# Mutations in a minibinder against an SDR family oxidoreductase

The target was an SDR family NAD(P)-dependent oxidoreductase from Actinomycetota.

Target sequence: MNAIETEYEVDVTVAMQTNGCGRPSASPVRQDAVAIVTGGSVGAGREIARELARWDWAIVVVYLEHQRTIEATVAEILAAEGKIVAVRADLADDLDVRRLFRESGAAFGGVDVVVHTTAESPSLLYQYAAHHVRPLGLIVSVAPADRVTPGVAHHLRERGISAGSASPEGVLAFLNKWRQHVC

Starting binder sequence: MRVIIFKNRESGKPVAFVYDPETGVIRPLANVGGMRPRRSPRGVRVTYLDPKTMRPLREEEMTLEEFVEELRRRGYEVEVRELRDPRRRR

Structure prediction before any mutation:
């Protein structure tokens, strides 16, 4: 990377809209988010990807194994008029994680949300997300411990990116509340 | 590159994507080999594109089978599969 854009900007318009939102109303900020979902081949990651696609979000599912399963999932989501691509990535491999964010940008123009659903270390994922997730975005992990270092946490705060943990069963409820918070 | 097409007998609306084995990326089939395919009631409506400008040159309706053969003629590996209908789990 010859240049990294690190500009941070607080969206005053979004803040003003949340002040007036007593119930779900027209909120332009979260209706068509772009989400990376790890563990997309099976289990919670697959189910999360399917539901986010039904919200009309654009989905980047990450897989390493089970290629025929991920192909079937992609086909099912596309058949339902969803927006999805899949990217093969070993989350322990720096070049793979770099490519994941590059391909996500090429496919959908950027990334708003990262959902990490596997037990693999999210260290590289958080490191790249701190620079590639859009301001006011979100990173949520089902991992038991928060794997965000103080340096990464600092970068996330400067960009207004939230980071947190949820059970696999609670991720969708958390994401639903998050997208409605800004109205 | 490999093109994978899933037929859906219930809806009659196939879906297609491209798998690039070098990068591991799977993405929806959009423009391929100078063609922009879209679903049509009788199969596939193909818009042929100018390779330099990407402007539409002409349009043609064809069957899914004809589209598969055209892809193969243009050098693509094509696999056709059935999209599983959940109601057929008897």
């Amino acid at each position: 990377m010859n240049a990294i854009e690190t500009e941070y900007e607080v969206d005053v318009t979004v803040a003003m809209q949340t002040n007036g939102c007593g119930r779900p109303s027209a909120s332009p900020v979260r209706q068509d988010a772009v989400a990376i979902v790890t563990g997309g081949s099976v289990g919670a990651g697959r189910e999360i990807a399917r539901e986010l696609a039904r919200w009309d979000w654009a989905i980047v599912v990450v897989y390493l194994e089970h290629q025929r399963t991920i192909e079937a999932t992609v086909a099912e989501i596309l058949a339902a008029e969803g927006k999805i691509v899949a990217v093969r990535a070993d989350l322990a491999d720096d070049l793979d994680v770099r490519r994941l964010f590059r391909e996500s940008g090429a496919a959908f123009g950027g990334v708003d949300v990262v959902v990490h659903t596997t037990a693999e270390s999210p260290s590289l994922l958080y490191q790249y997300a701190a620079h590639h997730v859009r301001p006011l975005g979100l990173i949520v992990s089902v991992a038991p411990a928060d794997r965000v270092t103080p340096g990464v946490a600092h970068h996330l705060r400067e960009r207004g990116i939230s980071a947190g943990s949820a059970s696999p069963e609670g991720v969708l409820a958390f994401l639903n509340k998050w997208r409605q918070h800004v109205c | 590159m490999r093109v994978i097409i899933f037929k859906n007998r219930e809806s009659g609306k196939p879906v297609a994507f491209v798998y690039d084995p070098e990068t591991g990326v799977i993405r929806p089939l959009a423009n391929v080999g100078g063609m922009r395919p879209r679903r049509s009631p009788r199969g596939v409506r193909v818009t042929y594109l100018d390779p330099k400008t990407m402007r539409p040159l002409r349009e043609e309706e064809m069957t899914l089978e004809e589209f598969v053969e055209e892809l193969r003629r243009r050098g693509y590996e094509v696999e056709v599969r059935e999209l599983r209908d959940p109601r057929r789990r008897r």

No experiment stands behind the structures or binding outcomes described here; all are computed predictions.

## Round 1: arginine 81 to glutamate

Binder Arg81, on strand 7, formed a salt bridge with target Glu71 and lay against target Arg68 despite their like charges. With glutamate there, predicted engagement with the target faded sharply.

The variant could not be placed reliably on the target, so no new contacts could be read. Reversing the charge probably turned attraction to Glu71 into repulsion. The starting binder remained the best design so far.

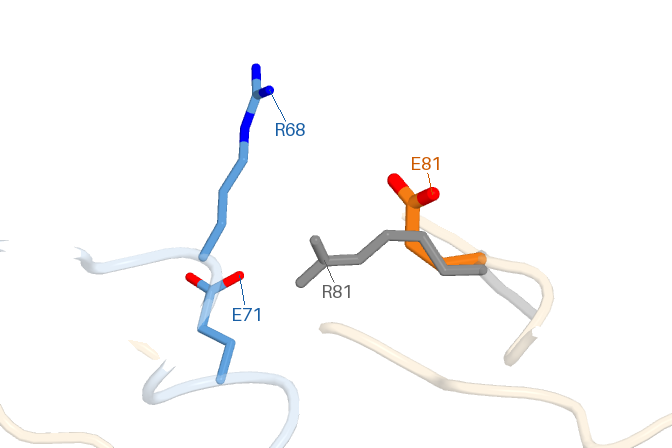
Binder arginine 81 (gray) to glutamate (orange), with target Arg68 and Glu71 in blue. In every panel, a dashed line is a polar contact in that particular model; the description keeps to bonds found in a majority of the models.

## Round 2: phenylalanine 6 to lysine

Binder Phe6, on strand 1, rested on Ala75 in a target helix. In the lysine variant, predicted recognition of the target was poorer.

Lys6 still reached Ala75 and formed a salt bridge with target Glu71. Elsewhere, binder Thr23 gained packing against target Arg99, while binder Phe17 lost contact with target Val74, Ala75 and Leu78. The ion pair apparently did not make up for losing an aromatic ring over a nonpolar patch, and Phe6 stayed.

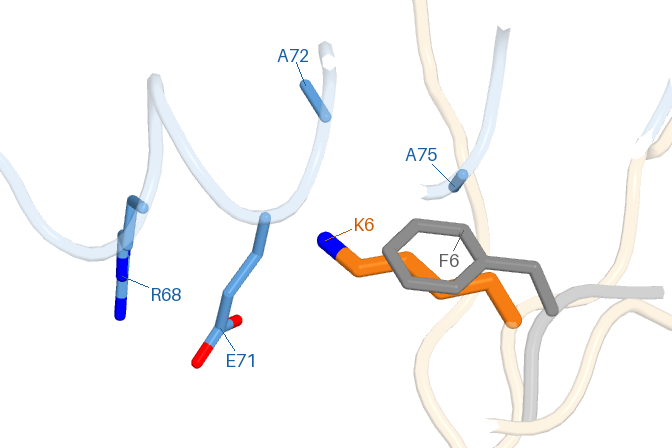
Binder phenylalanine 6 to lysine, with target Arg68, Glu71, Ala72 and Ala75.

## Round 3: glutamate 82 to arginine

Binder Glu82, on strand 7, had no lasting contact with the target. The prediction classed the arginine mutant as strongly affinity-reducing.

Arg82 found no target partner either, so the contacts did not explain the loss. Extra positive charge may have unsettled an already arginine-rich binder. The mutation was dropped.

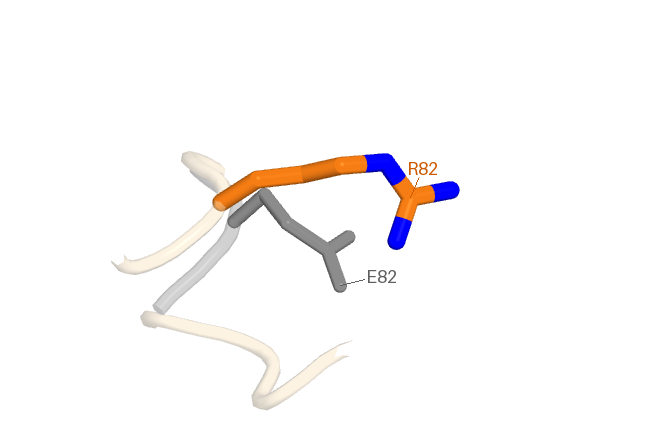
Binder glutamate 82 to arginine, with no target residue near enough to draw.

## Round 4: arginine 38 to glutamate

Binder Arg38, on strand 4, made no persistent contact with the target. Computed binding for the glutamate variant was about level with the best design so far.

Glu38 also stayed clear of the target, which may be why this charge reversal was tolerated. Arg38 was retained.

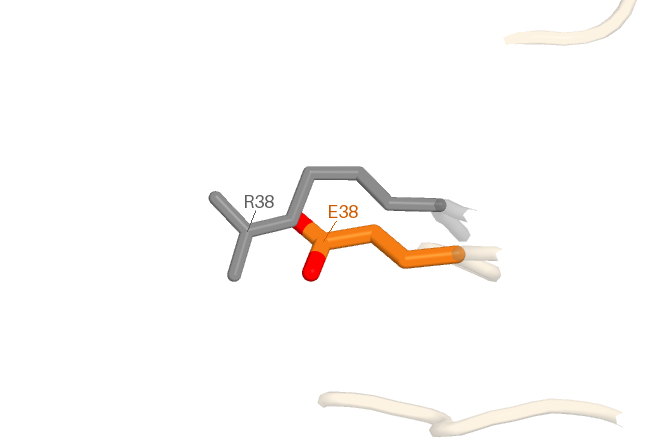
Binder arginine 38 to glutamate, with no target residue within drawing range.

## Round 5: proline 28 to phenylalanine

Binder Pro28, on strand 3, sat against target Leu78. It seemed that phenylalanine left predicted affinity far lower.

No trustworthy bound arrangement emerged. The large ring plausibly had too little room beside Leu78, even though both side chains are hydrophobic. Pro28 stayed.

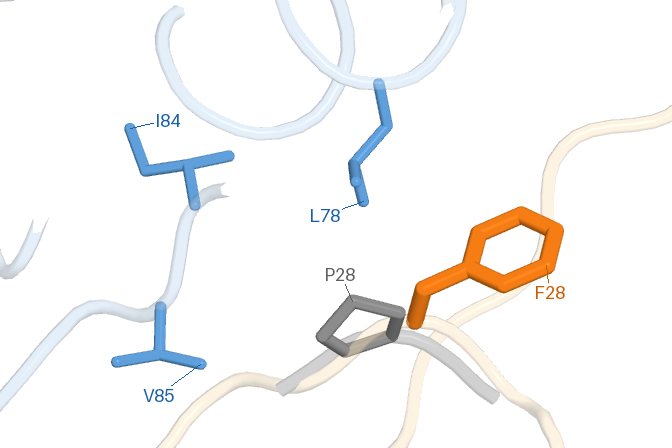
Binder proline 28 to phenylalanine, with target Leu78, Ile84 and Val85.

## Round 6: arginine 81 to valine

Binder Arg81, the partner of target Glu71 and neighbor of target Arg68, was this time replaced by a short, uncharged residue. The variant's modelled affinity appeared much lower than that of the best design so far.

Val81 only grazed Arg68 and could form no salt bridge, and binder Phe17 lost its packing on target Val74, Ala75 and Leu78. Together with round 1, this suggested that the position needed a long, positive side chain to reach Glu71. Arg81 was kept.

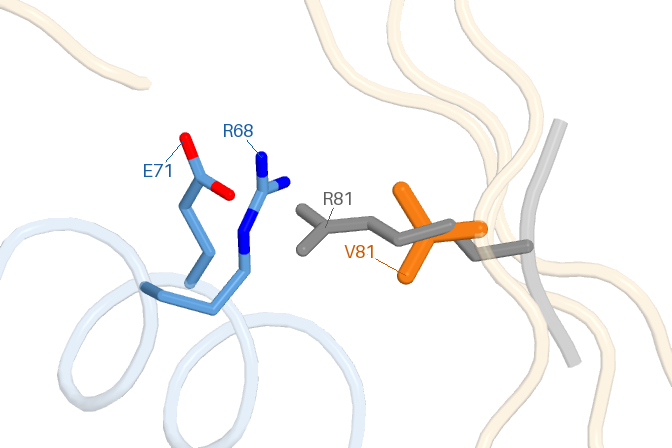
Binder arginine 81 to valine, with target Arg68 and Glu71.

## Round 7: leucine 83 to threonine

Binder Leu83, on strand 7, leaned on target Ala75. The threonine variant's engagement with the target was predicted to weaken.

Thr83 held no regular contact with the target. Shorter and more polar than leucine, it probably could not cover the nonpolar face of the helix. Leu83 stayed.

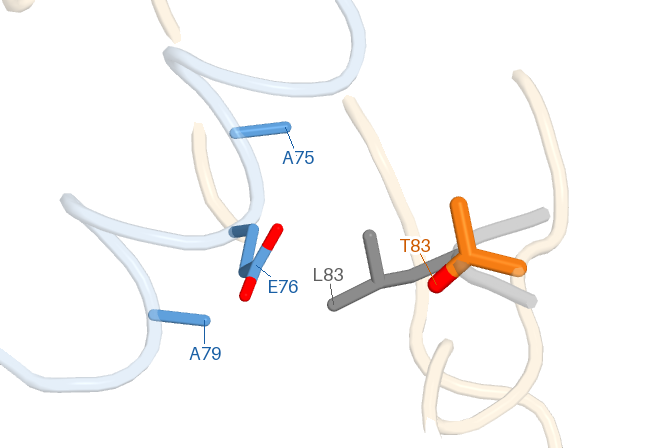
Binder leucine 83 to threonine, with target Ala75, Glu76 and Ala79.

## Round 8: phenylalanine 17 to isoleucine

Binder Phe17, on strand 2, touched Glu71, Val74, Ala75 and Leu78 along the target helix. In the isoleucine variant, predicted recognition of the target was far better.

Ile17 touched only Glu71. Binder Phe6 gained packing on that same residue, while binder Tyr19 lost its hydrogen bond to target Gln67. These contacts alone did not account for the gain. Isoleucine is smaller and favors strands, so it may have let the binder's sheet settle more comfortably on the helix. This variant became the best design so far.

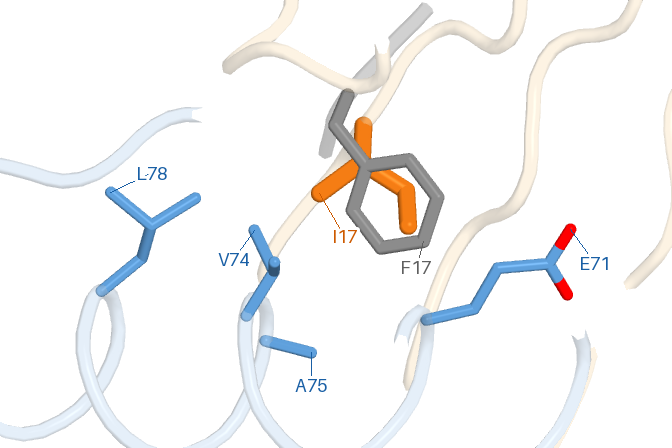
Binder phenylalanine 17 to isoleucine, with target Glu71, Val74, Ala75 and Leu78.

## Round 9: asparagine 8 to phenylalanine

Binder Asn8, on strand 1, had no stable contact with the target. The phenylalanine mutant was classed as affinity-neutral in the prediction.

Phe8 spread over target Ala75, Glu76 and Ala79, while binder Leu83 shifted from target Ala75 and Glu76 to Ala72. The ring may largely have taken over surface that leucine already covered. The mutation was not adopted in this round.

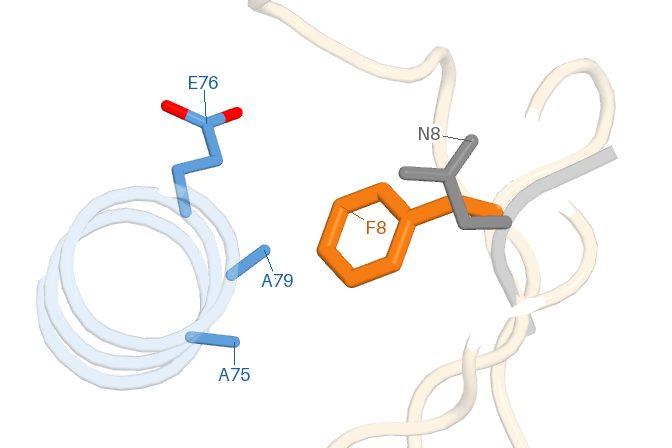
Binder asparagine 8 to phenylalanine, with target Ala75, Glu76 and Ala79.

## Round 10: glycine 33 to leucine

Gly33, in the binder's first helix, had no regular partner on the target. Computed binding for the leucine variant showed a gain over the best design so far.

Leu33 had no such partner either. Binder Tyr19 regained its hydrogen bond to target Gln67, and binder Ile26 lost contact with target Val74. The benefit was presumably indirect, perhaps because leucine stabilizes a helix better than flexible glycine does. Leu33 was carried forward with Ile17.

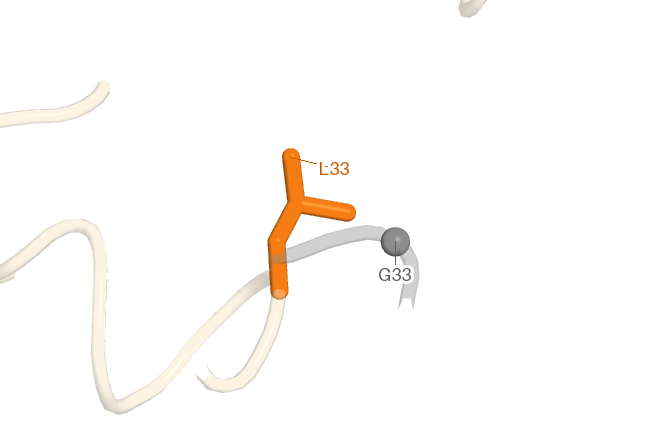
Binder glycine 33 to leucine, with the old binder laid onto the new pose and no target residue close enough to draw.

## Round 11: valine 25 to leucine

Binder Val25, on strand 3, lay against Glu103 in a target helix. Leucine seemed to leave predicted affinity about where it was.

Leu25 kept that contact. Binder Ile26 touched target Val74 again, but binder Gly24 lost its backbone hydrogen bond with target Arg88. These changes may have offset each other, and Val25 was retained.

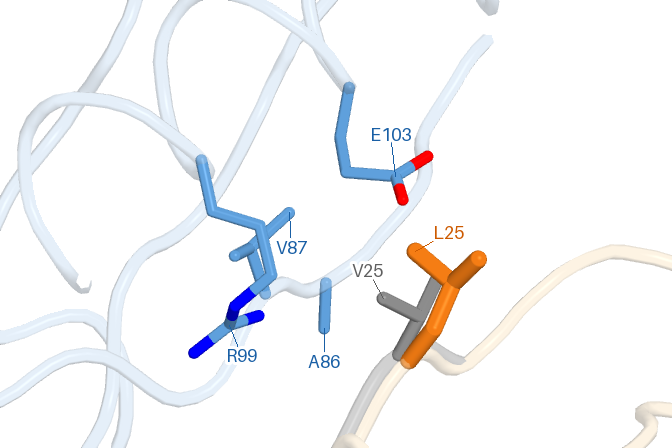
Binder valine 25 to leucine, with target Ala86, Val87, Arg99 and Glu103.

## Round 12: isoleucine 4 to leucine

Binder Ile4, on strand 1, only brushed target Glu71. The leucine variant's modelled affinity appeared about the same as that of the best design so far.

Leu4 lay more fully against Glu71, but a little more nonpolar contact with a charged residue probably offered little. Ile4 stayed.

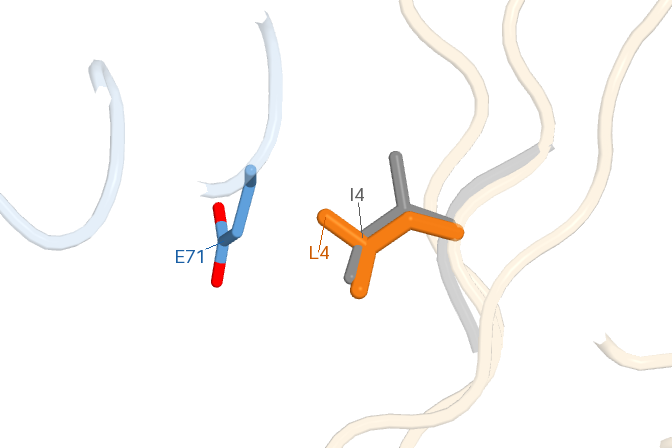
Binder isoleucine 4 to leucine, with target Glu71.

## Round 13: arginine 2 to threonine

Binder Arg2, on strand 1, formed a salt bridge with target Glu71. The threonine variant's predicted engagement with the target remained roughly steady.

Thr2 made no lasting contact, and binder Arg81 lost a hydrogen bond to the backbone of target Arg68. The bridge from position 2 was perhaps dispensable because Arg81 also paired with Glu71. The mutation was not carried forward.

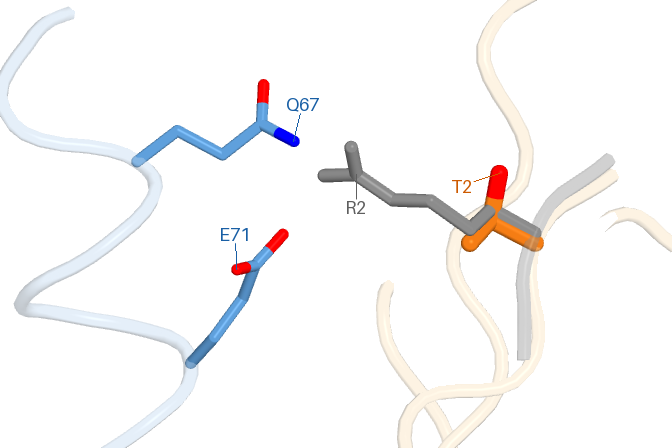
Binder arginine 2 to threonine, with target Gln67 and Glu71.

## Round 14: asparagine 8 to phenylalanine

In the design now carrying Leu33, binder Asn8 made glancing contact with target Ala79. In the phenylalanine variant, predicted recognition of the target was better.

As in round 9, Phe8 covered target Ala75, Glu76 and Ala79, and binder Leu83 moved from target Ala75 and Glu76 to Ala72. This time binder Lys13 also gained a hydrogen bond to the backbone of target Ala79. That bond, or a subtly different seating with Leu33 present, may have separated the two outcomes. Phe8 joined the best design so far.

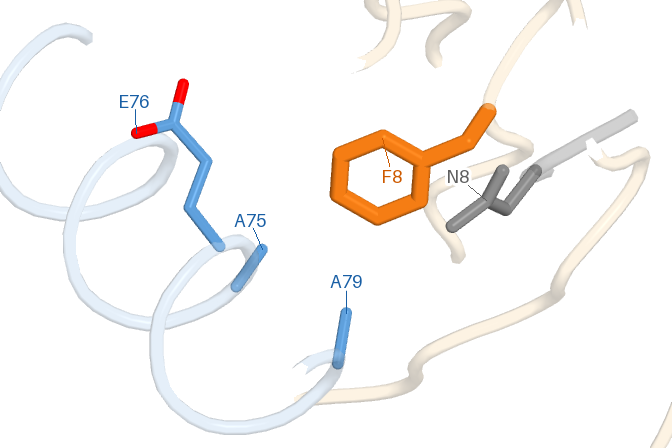
Binder asparagine 8 to phenylalanine, beside target Ala75, Glu76 and Ala79.

## Round 15: valine 15 to phenylalanine

Binder Val15, on strand 2, nestled against target Ala75, Leu78 and Ala79. The computed classification of the phenylalanine mutant was strongly affinity-reducing.

Phe15 kept Leu78 and Ala79 but lost Ala75. The ring was probably too bulky for a spot where the sheet approached the helix closely. Val15 was kept.

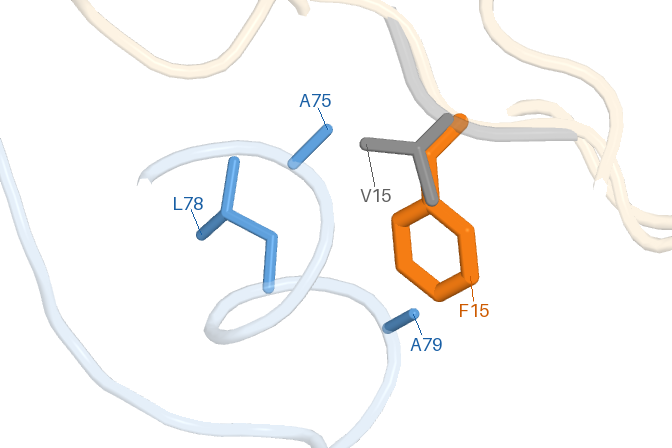
Binder valine 15 to phenylalanine, with target Ala75, Leu78 and Ala79.

## Round 16: proline 28 to asparagine

Binder Pro28 still rested on target Leu78. It seemed that asparagine left predicted affinity essentially unchanged.

Asn28 maintained that contact, and binder Ile26 picked up target Val74. Read alongside round 5, this suggested that modest size mattered more here than the proline ring itself. Pro28 was retained.

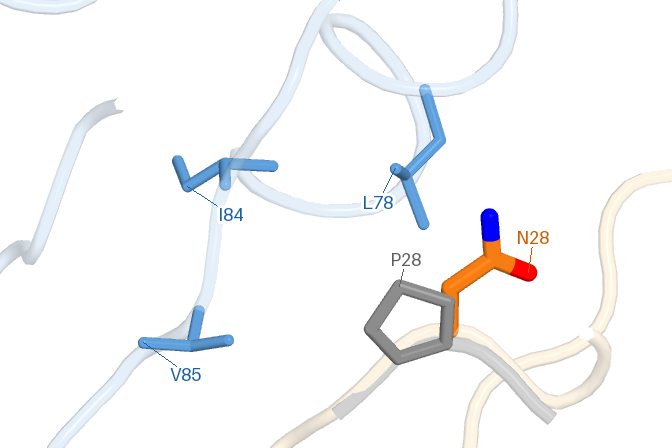
Binder proline 28 to asparagine, with target Leu78, Ile84 and Val85.

## The final design

The best design overall combined phenylalanine 17 to isoleucine, glycine 33 to leucine and asparagine 8 to phenylalanine. Its predicted binding was far better than that of the start, and its interface was modelled with confidence.

Final binder sequence: MRVIIFKFRESGKPVAIVYDPETGVIRPLANVLGMRPRRSPRGVRVTYLDPKTMRPLREEEMTLEEFVEELRRRGYEVEVRELRDPRRRR

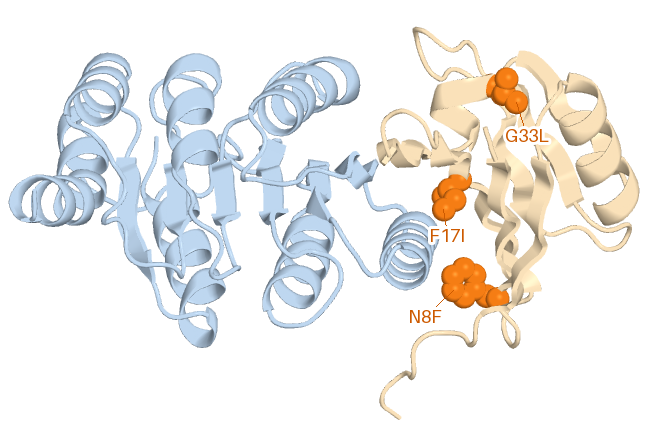
The whole final complex, with the target in pale blue, the binder in pale orange and the side chains that differ from the start as orange spheres.

## What this target wants from a binder

The predictions favored a fitted, nonpolar surface over the target helix from Glu71 to Ala79. On the binder, that meant aromatic rings at positions 6 and 8, compact branched side chains at 15 and 17, leucine at 83 and a small residue at 28. Among the charged contacts, they favored arginine at 81 for its reach to target Glu71. Away from the interface, they preferred leucine to glycine at helical position 33.

The final model also joined binder Gly24 and Ile26 to target Arg88 and Ala86 through backbone hydrogen bonds, and paired binder Tyr19 with target Gln67 and binder Glu79 with target Arg68. Those binder positions were not mutated, so their side-chain preferences remained untested.

The predictions disfavored bulky rings at binder positions 15, 17 and 28, lysine at 6, threonine at 83, arginine at 82, and glutamate or valine at 81. Overall, they appeared to reward side chains that fitted the available space more than those that simply touched more of the target.